# Redesigning a nanobody against an Escherichia coli effector

The target is a non-LEE-encoded type III secreted effector from Escherichia coli, or possibly one domain of it.

Target sequence: MENNHPLCVTRFLSKLNGIAFKYKLSKANIMDLLKGATALGTPALYIAMSKGNEDVVLSYISTLGAFAKKHSFSQHQLFTLLAAKNHDNMSAVHIAIHHKHYKTVETYYAAINAISQSLSFSADEIKTYL

Starting nanobody, numbered sequentially along the chain: QVQLQESGGGLVQAGGSLRLSCAASGSSVRILDAGWYRQAPGKQRELVAHSNFIGDLNYADSVKGRFTISRDNAKNTVYLQMNSLKPEDTAVYYCNANLIINGRISGYYWGQGTQVTVSS

Co-folded model of the target and the binder:
Amino acid sequence: MENNHPLCVTRFLSKLNGIAFKYKLSKANIMDLLKGATALGTPALYIAMSKGNEDVVLSYISTLGAFAKKHSFSQHQLFTLLAAKNHDNMSAVHIAIHHKHYKTVETYYAAINAISQSLSFSADEIKTYL
Amino acid sequence: QVQLQESGGGLVQAGGSLRLSCAASGSSVRILDAGWYRQAPGKQRELVAHSNFIGDLNYADSVKGRFTISRDNAKNTVYLQMNSLKPEDTAVYYCNANLIINGRISGYYWGQGTQVTVSS
Repeated sequence: MENNHPLCVTRFLSKLNGIAFKYKLSKANIMDLLKGATALGTPALYIAMSKGNEDVVLSYISTLGAFAKKHSFSQHQLFTLLAAKNHDNMSAVHIAIHHKHYKTVETYYAAINAISQSLSFSADEIKTYL
Repeated sequence: QVQLQESGGGLVQAGGSLRLSCAASGSSVRILDAGWYRQAPGKQRELVAHSNFIGDLNYADSVKGRFTISRDNAKNTVYLQMNSLKPEDTAVYYCNANLIINGRISGYYWGQGTQVTVSS
């Protein structure tokens, strides 16, 4: 899994959309599947954070935001996914800091702000989760 | 140093098509969201099309079904495909984009504009 490319993120979430439609999955079912994938460390995001790949970070977060809108995720549900930690108790941000990719951390938070604005989340709700 | 540059304007007959491009140039520049605005002589600048960070599209009613905004993030470029052009589409078209520069949101930038003229 050395390839870290925005298309890999799109393919993963597109496949999940197909499964959700075919099996008529509830929002809760989709959330559980995403939490499982995030807890296992979705390779694209964690690899991007470890390598400082800002383009993949932006692509991942924008695509996740679109996915969250399509399935009517709340701010709490979305940020629970984003704040999830892997089995080593490391979040995406922890991984980037460990590798000293501080610009990538700034880009990550800029993308969080951008999806919050795109989804019309309130500033008070944003502070609750971050 | 960071600039938005529009291209693709010109003169076209009614019913024709044009494709506008807006390229963001500069080191470590990335587009968060972007839109196209237009201003006809003696009128206020108005929104034509906008694409937010998650890909939601918003169009002015007067262009729905005829214009399509798209983007190529690898090229830092936003496009406006304009089909079925009408004389009332004649205006200067401006690109507007919210940019990340060196990992920080830098705010909205405007291009210098490109003229679109639709003859009857």

All structures and effects on binding described here come from computation, and none has been tested by experiment.

## Step 1: L32Y, D56N, G103S

Together, L32Y, D56N and G103S make a much poorer predicted binder than the starting design. Originally, the binder's L32 in CDR1 rests against target A114, D56 in CDR2 forms a salt bridge with target K69, and G103 in CDR3 lies lightly against the surface around target T107. The variant has no reliable modeled pose. Asparagine cannot supply the charge for the bridge, which is one possible cause.

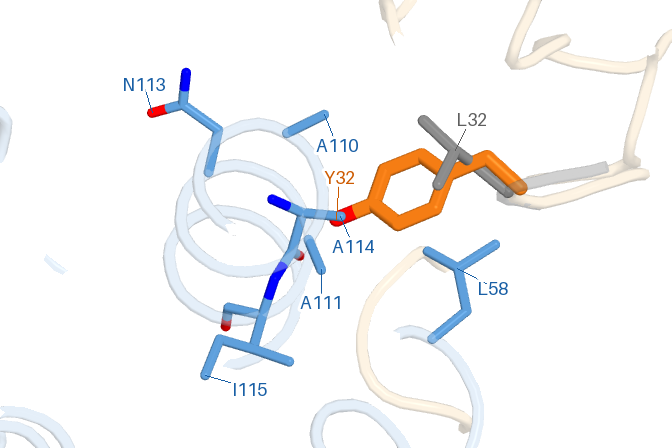
L32Y is overlaid on the earlier pose near target L58 and A114, with the old side chain gray, the new one orange and target residues blue. Only one of the repeated predictions is pictured each time, with dashes for its possible hydrogen bonds; the description keeps to bonds found in a majority of the models.

## Step 2: R30Y, F53E, I54F, D56T

The combination of R30Y, F53E, I54F and D56T is predicted to be very harmful. In the starting design, CDR2 supplies a largely hydrophobic contact: F53 lies against target L58, I61, S62, A111, A114 and I115, while I54 meets target G65, A66, K69, I115, S118 and L119. The replacements put a charge at one position and a bulky ring at the other. They also remove the partners of target K69 and D55, the latter being R30 in CDR1. No convincing complex emerges.

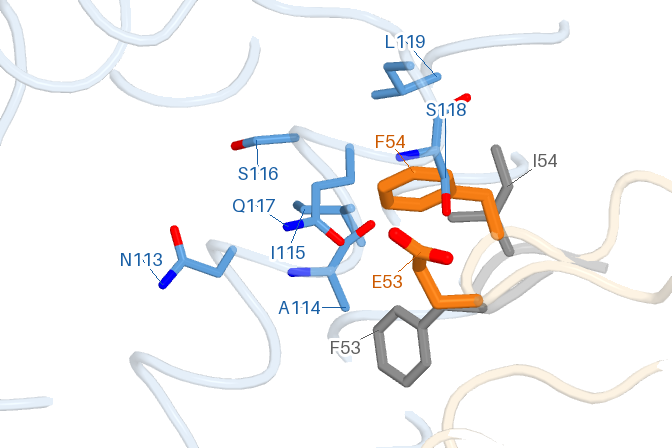
I54F and F53E are superimposed on the earlier pose beside target A114, I115, S118 and L119.

## Step 3: L32P, F53R, I105N

With L32P, F53R and I105N, the nanobody is a far poorer predicted binder, and its placement is uncertain. Arginine, like glutamate, is probably ill suited to the mostly nonpolar surface beneath F53. Proline may also distort CDR1, and asparagine gives up the hydrophobic contact between I105 in CDR3 and target A110.

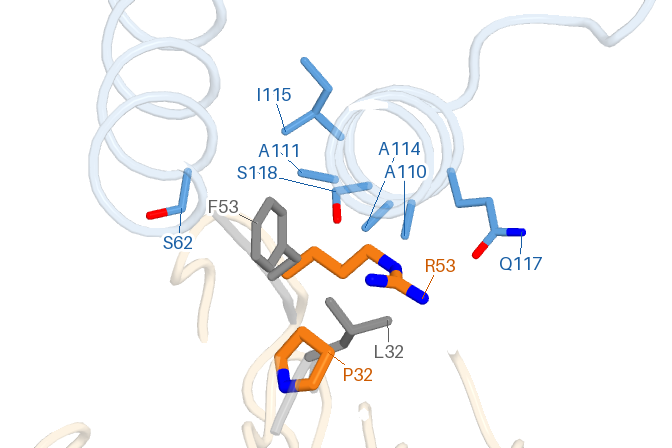
F53R and L32P appear on the earlier pose near target S62, A111, A114 and I115.

## Step 4: N52Y, I54D, I105R

Introducing N52Y, I54D and I105R is predicted to be harmful. The nanobody adopts a different pose. Its Y52, replacing an asparagine that only grazed target S118, lies against target K100 and Y102 and hydrogen-bonds to that tyrosine and the backbone of target I97. Binder D54 pairs with target K100, and R105 just reaches target H98. These new contacts apparently do not make up for the hydrophobic ones that I54 and I105 provided.

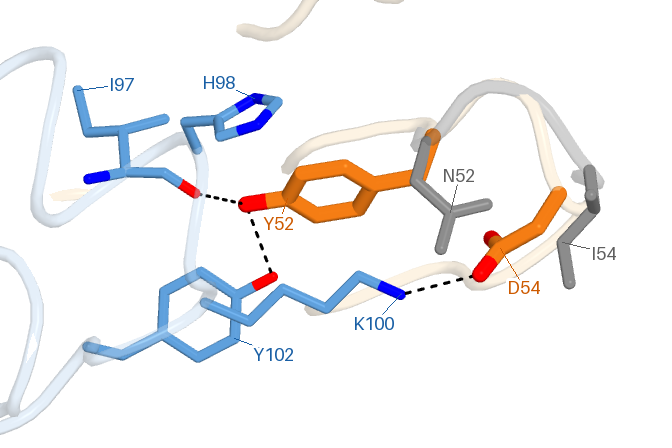
I54D and N52Y are shown near target I97, H98, K100 and Y102, with the old binder laid onto the new pose.

## Step 5: L32V, D33N, N58K

The replacements L32V, D33N and N58K give a better predicted binder. In CDR1, the shorter V32 only brushes target A114, and N33 comes lightly against target Q117 and S118, where aspartate had no consistent contact. Binder position 58 in CDR2 has no lasting contact before or after.

Elsewhere, the binder's I105 gains target N113 and A114, while F53 loses target L58 and I61, and R104 loses its salt bridge to target E106. A small resettling of the loops may be responsible, but the contacts do not clearly explain the gain. All three replacements are carried forward in the best design so far.

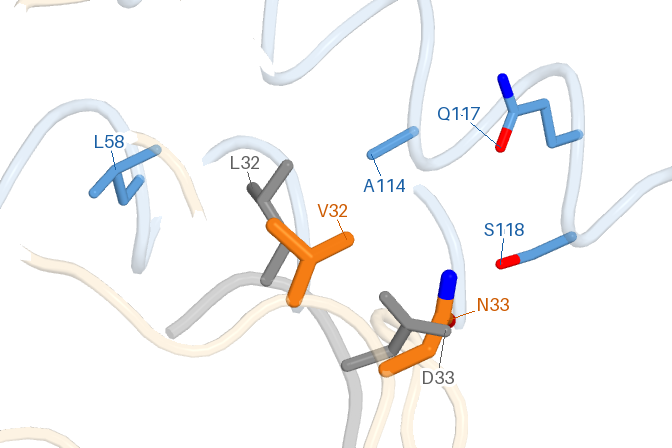
L32V and D33N are drawn with target L58, A114, Q117 and S118.

## Step 6: R30Y, F53W, N102D

Adding R30Y, F53W and N102D to the best design so far is predicted to be strongly harmful, and the model cannot place the variant with confidence. Tryptophan keeps position 53 aromatic but may be too large for the space beside target A114 and I115. The binder also loses the salt bridge from R30, and D102 puts a negative charge in CDR3 near target K103 and E106.

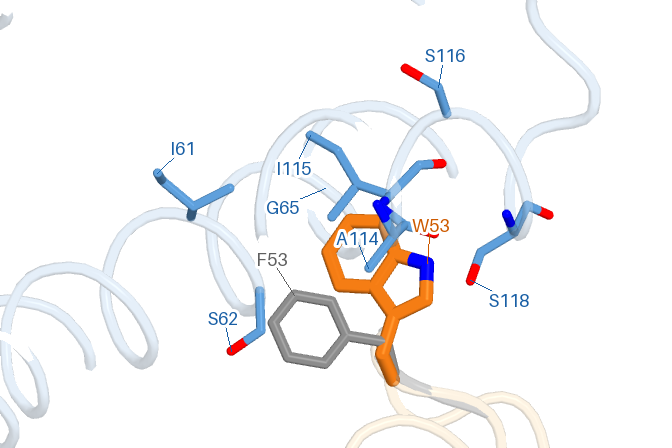
F53W is overlaid on the earlier pose among target S62, A114 and I115.

## Step 7: V29L, V32L, I105L

A variant carrying V29L, V32L and I105L is a poorer predicted binder. Binder position 29 stays off the target, and the restored L32 only skims target A110 and A114. Whereas I105 sat firmly against target A110, N113 and A114, L105 here makes only glancing contact with A110, N113 and Q117. This looser fit may matter more than F53 regaining target L58 and I61, but it cannot be assigned to one replacement.

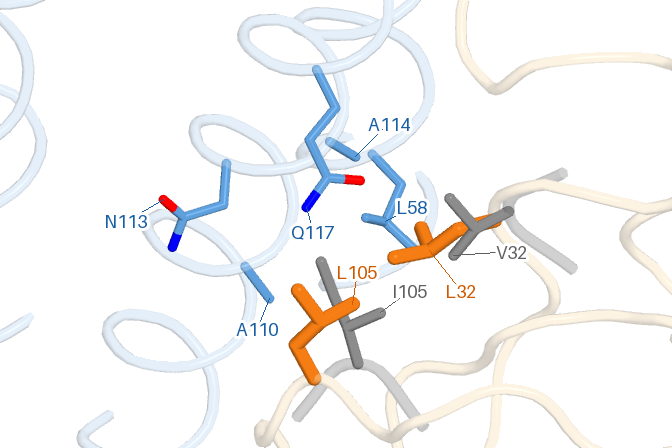
I105L and V32L are shown beside target A110, N113, A114 and Q117.

## Step 8: R30N, F53M, I54S, I105M

The set R30N, F53M, I54S and I105M is predicted to do considerable harm. Serine is too small and polar to reproduce the contact of I54, and flexible methionines may fit the target helices less snugly than F53 and I105. The bridge to target D55 loses its arginine as well, and no dependable pose remains.

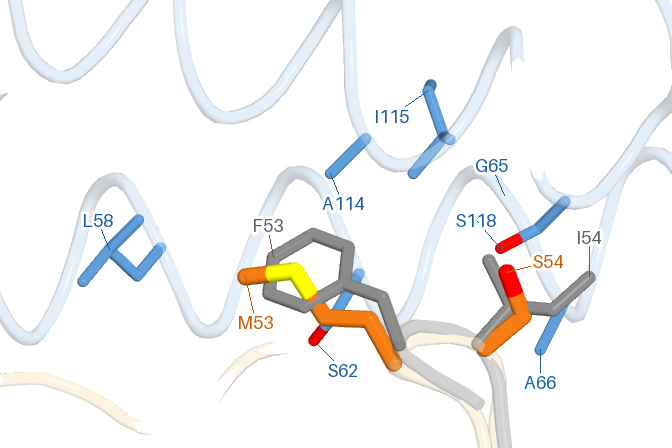
I54S and F53M are superimposed on the earlier pose near target S62, G65, A66 and I115.

## Step 9: V32N, N52I, I54L

Combining V32N, N52I and I54L yields a much poorer predicted binder, with no settled position on the target. Binder V32 and N52 made only marginal contacts, whereas I54 fitted closely against target G65, A66 and I115. Leucine is similarly hydrophobic but branches differently, so shape may matter here. The other replacements could equally have disturbed the loops.

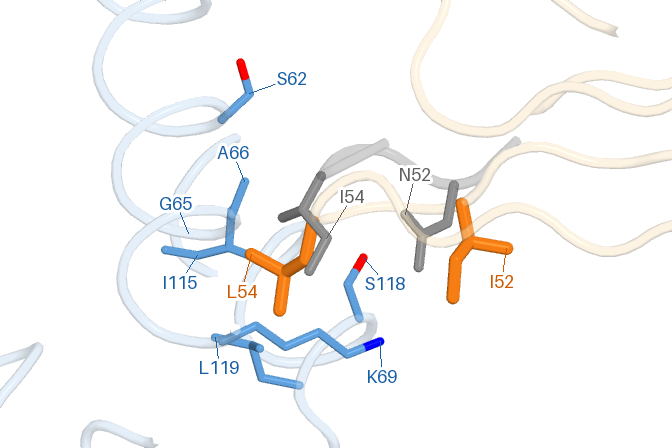
I54L and N52I appear on the earlier pose beside target G65, A66, I115 and S118.

## Step 10: V32Y, D56N, G103P

V32Y, D56N and G103P are together predicted to be very harmful, leaving the complex poorly defined. As in step 1, the binder gains a large ring near target A114 and loses the charge facing target K69. Proline also restricts the CDR3 backbone where glycine allowed a close approach to target E106 and T107.

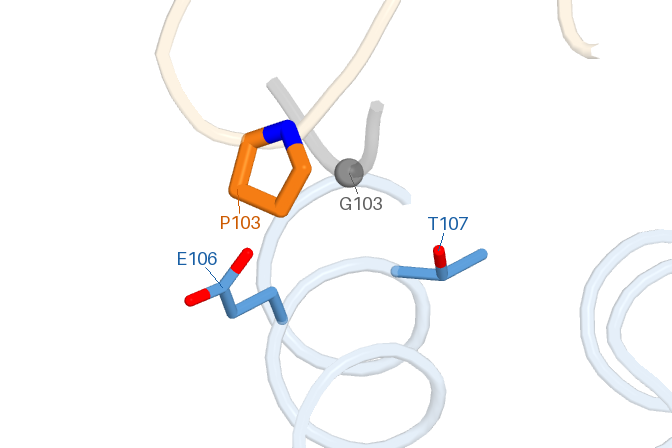
G103P is overlaid on the earlier pose next to target E106 and T107.

## Step 11: I54M, D56E, G103K

The design with I54M, D56E and G103K is a far poorer predicted binder. Methionine preserves the hydrophobicity of I54, and glutamate preserves the charge facing target K69, yet no trustworthy pose results. Their longer reach may spoil the fit, or the lysine may crowd a spot where binder G103 needed almost no room.

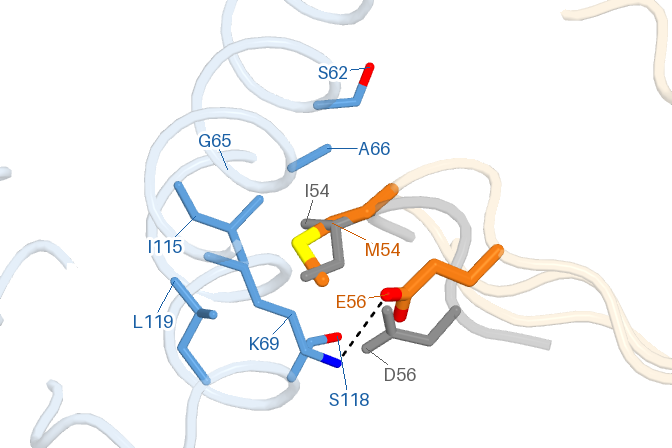
I54M and D56E are drawn with target G65, A66, K69 and I115.

## Step 12: N33S, F53M, D56E, I105W

Making N33S, F53M, D56E and I105W at once is predicted to be highly harmful. The binder loses the ring that covers target A111 and I115, lengthens the partner of target K69, and brings a bulky tryptophan toward target N113 and A114. It also alters the light contact with target Q117 and S118. Without a credible pose, these effects cannot be separated.

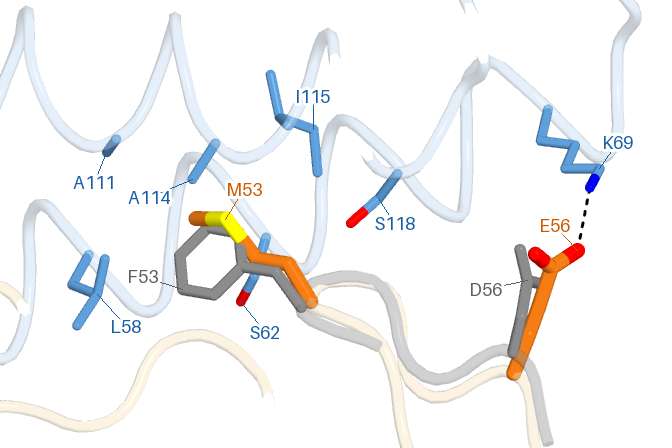
F53M and D56E are shown near target S62, K69, A114 and I115.

## Step 13: R30L, D56Y, G103N

After R30L, D56Y and G103N, the nanobody is a much poorer predicted binder. Neither leucine nor tyrosine can maintain the salt bridges to target D55 and K69, and asparagine adds bulk near target T107. Any of these might explain why the model finds no clear binding arrangement.

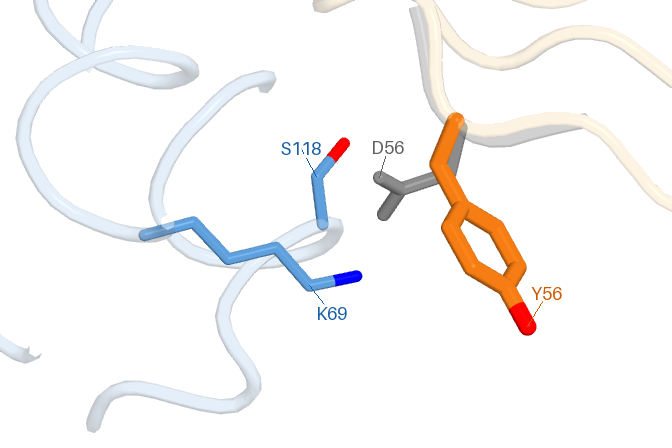
D56Y is superimposed on the earlier pose beside target K69 and S118.

## Step 14: F53L, D56A, G103T

The group F53L, D56A and G103T is predicted to be severely harmful, and its docking is unresolved. Leucine offers the target helices less surface than phenylalanine, and alanine cannot pair with target K69. Every replacement of binder G103 so far has accompanied one at D56, so the importance of the glycine itself is unknown.

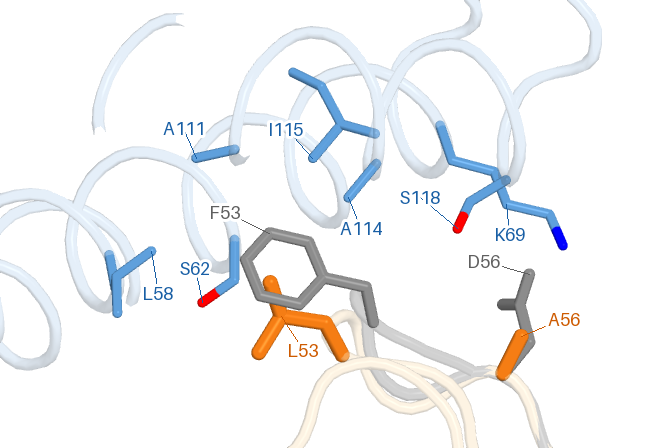
F53L and D56A appear on the earlier pose near target K69, A111, A114 and I115.

## Step 15: I54L, D56N, N102R

Applying I54L, D56N and N102R produces a far poorer predicted binder, again without a reliable pose. Binder I54 and D56 both meet target K69, so reshaping one and neutralizing the other probably weakens that part of the interface. The new arginine might also be repelled by target K103, although target E106 is nearby.

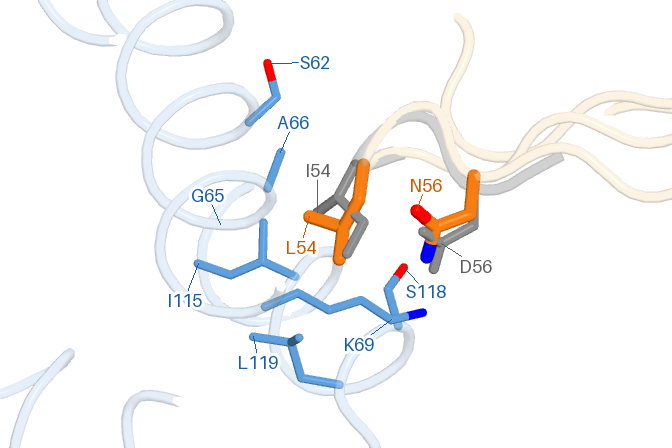
I54L and D56N are drawn among target G65, A66, K69 and S118.

## Step 16: R30H, N52S, N98Q, I105L

R30H, N52S, N98Q and I105L are jointly predicted to be helpful. The binder's H30 trades the salt bridge with target D55 for a hydrogen bond to target E54, while staying against target L58. Binder S52 gives up a faint contact with target S118, Q98 in CDR3 just reaches target Q117, and L105 sits against target N113 and A114 but no longer A110.

The binder's F53 also recovers target L58, and I100 gains target A111, so improved hydrophobic packing may contribute. Because I105L also appeared in step 7, its effect seems to depend on the accompanying replacements. All four are carried forward in the best design so far.

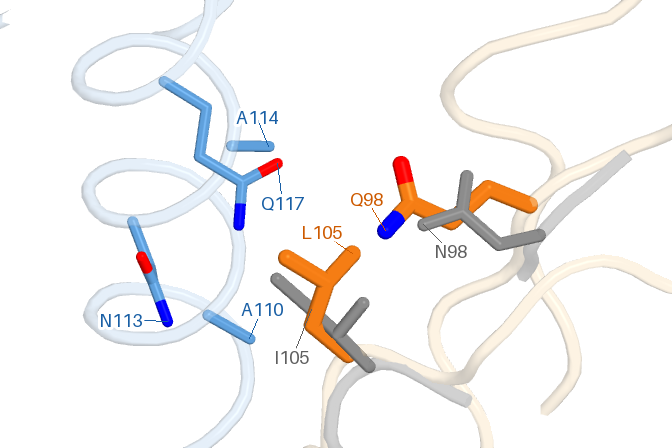
I105L and N98Q are shown with target A110, N113, A114 and Q117.

## Step 17: S28K, D56W, Q98S

With S28K, D56W and Q98S, the result is a much poorer predicted binder than the best design so far. In that design, S28 in CDR1 hydrogen-bonds to target K103, so a lysine here would bring like charges together. Tryptophan removes the salt bridge to target K69, and serine probably falls short of target Q117. The variant cannot be placed reliably.

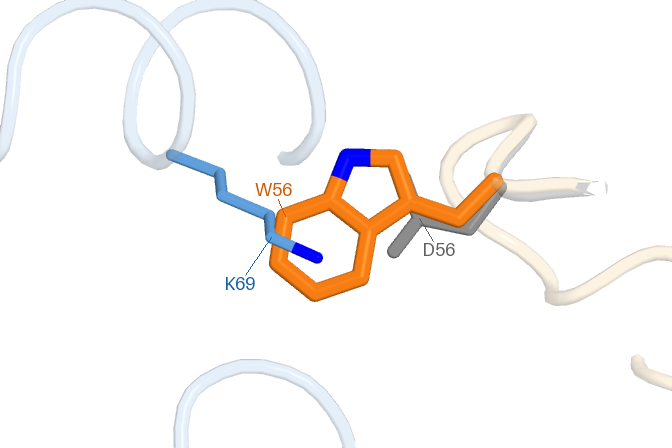
D56W is overlaid on the earlier pose beside target K69.

## What the predictions favor

The best design overall comes from step 16 and carries R30H, L32V, D33N, N52S, N58K, N98Q and I105L. It is a much better predicted binder than the starting nanobody, although its modeled interface is only moderately confident.

Final sequence: QVQLQESGGGLVQAGGSLRLSCAASGSSVHIVNAGWYRQAPGKQRELVAHSSFIGDLKYADSVKGRFTISRDNAKNTVYLQMNSLKPEDTAVYYCNAQLIINGRLSGYYWGQGTQVTVSS

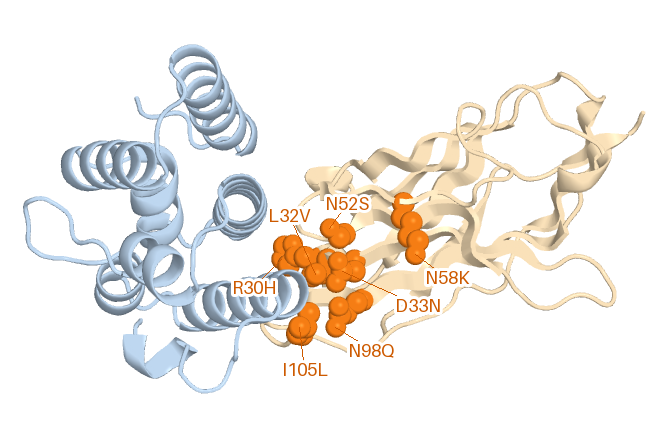
The final complex has the target in pale blue, the binder in pale orange and the side chains that differ from the start as orange spheres.

The predictions favor a hydrophobic CDR2 tip against the target helices, with phenylalanine at binder position 53 covering target L58, S62, A111, A114 and I115, and isoleucine at 54 beside target G65, A66 and I115. Next to these, aspartate at 56 pairs with target K69. In CDR3, branched hydrophobic side chains at 100 and 105 cover target A110, A111, N113 and A114. In CDR1, serine at 28 and histidine at 30 offer hydrogen bonds to target K103 and E54.

The models argue against changing the binder's F53, I54 or D56, even conservatively, and against bulk at its positions 32 and 103. Every variant that altered one of those three CDR2 residues was a poorer predicted binder, whereas both gains came from changes around them. No replacement was tried alone, so these preferences remain inferences from combinations.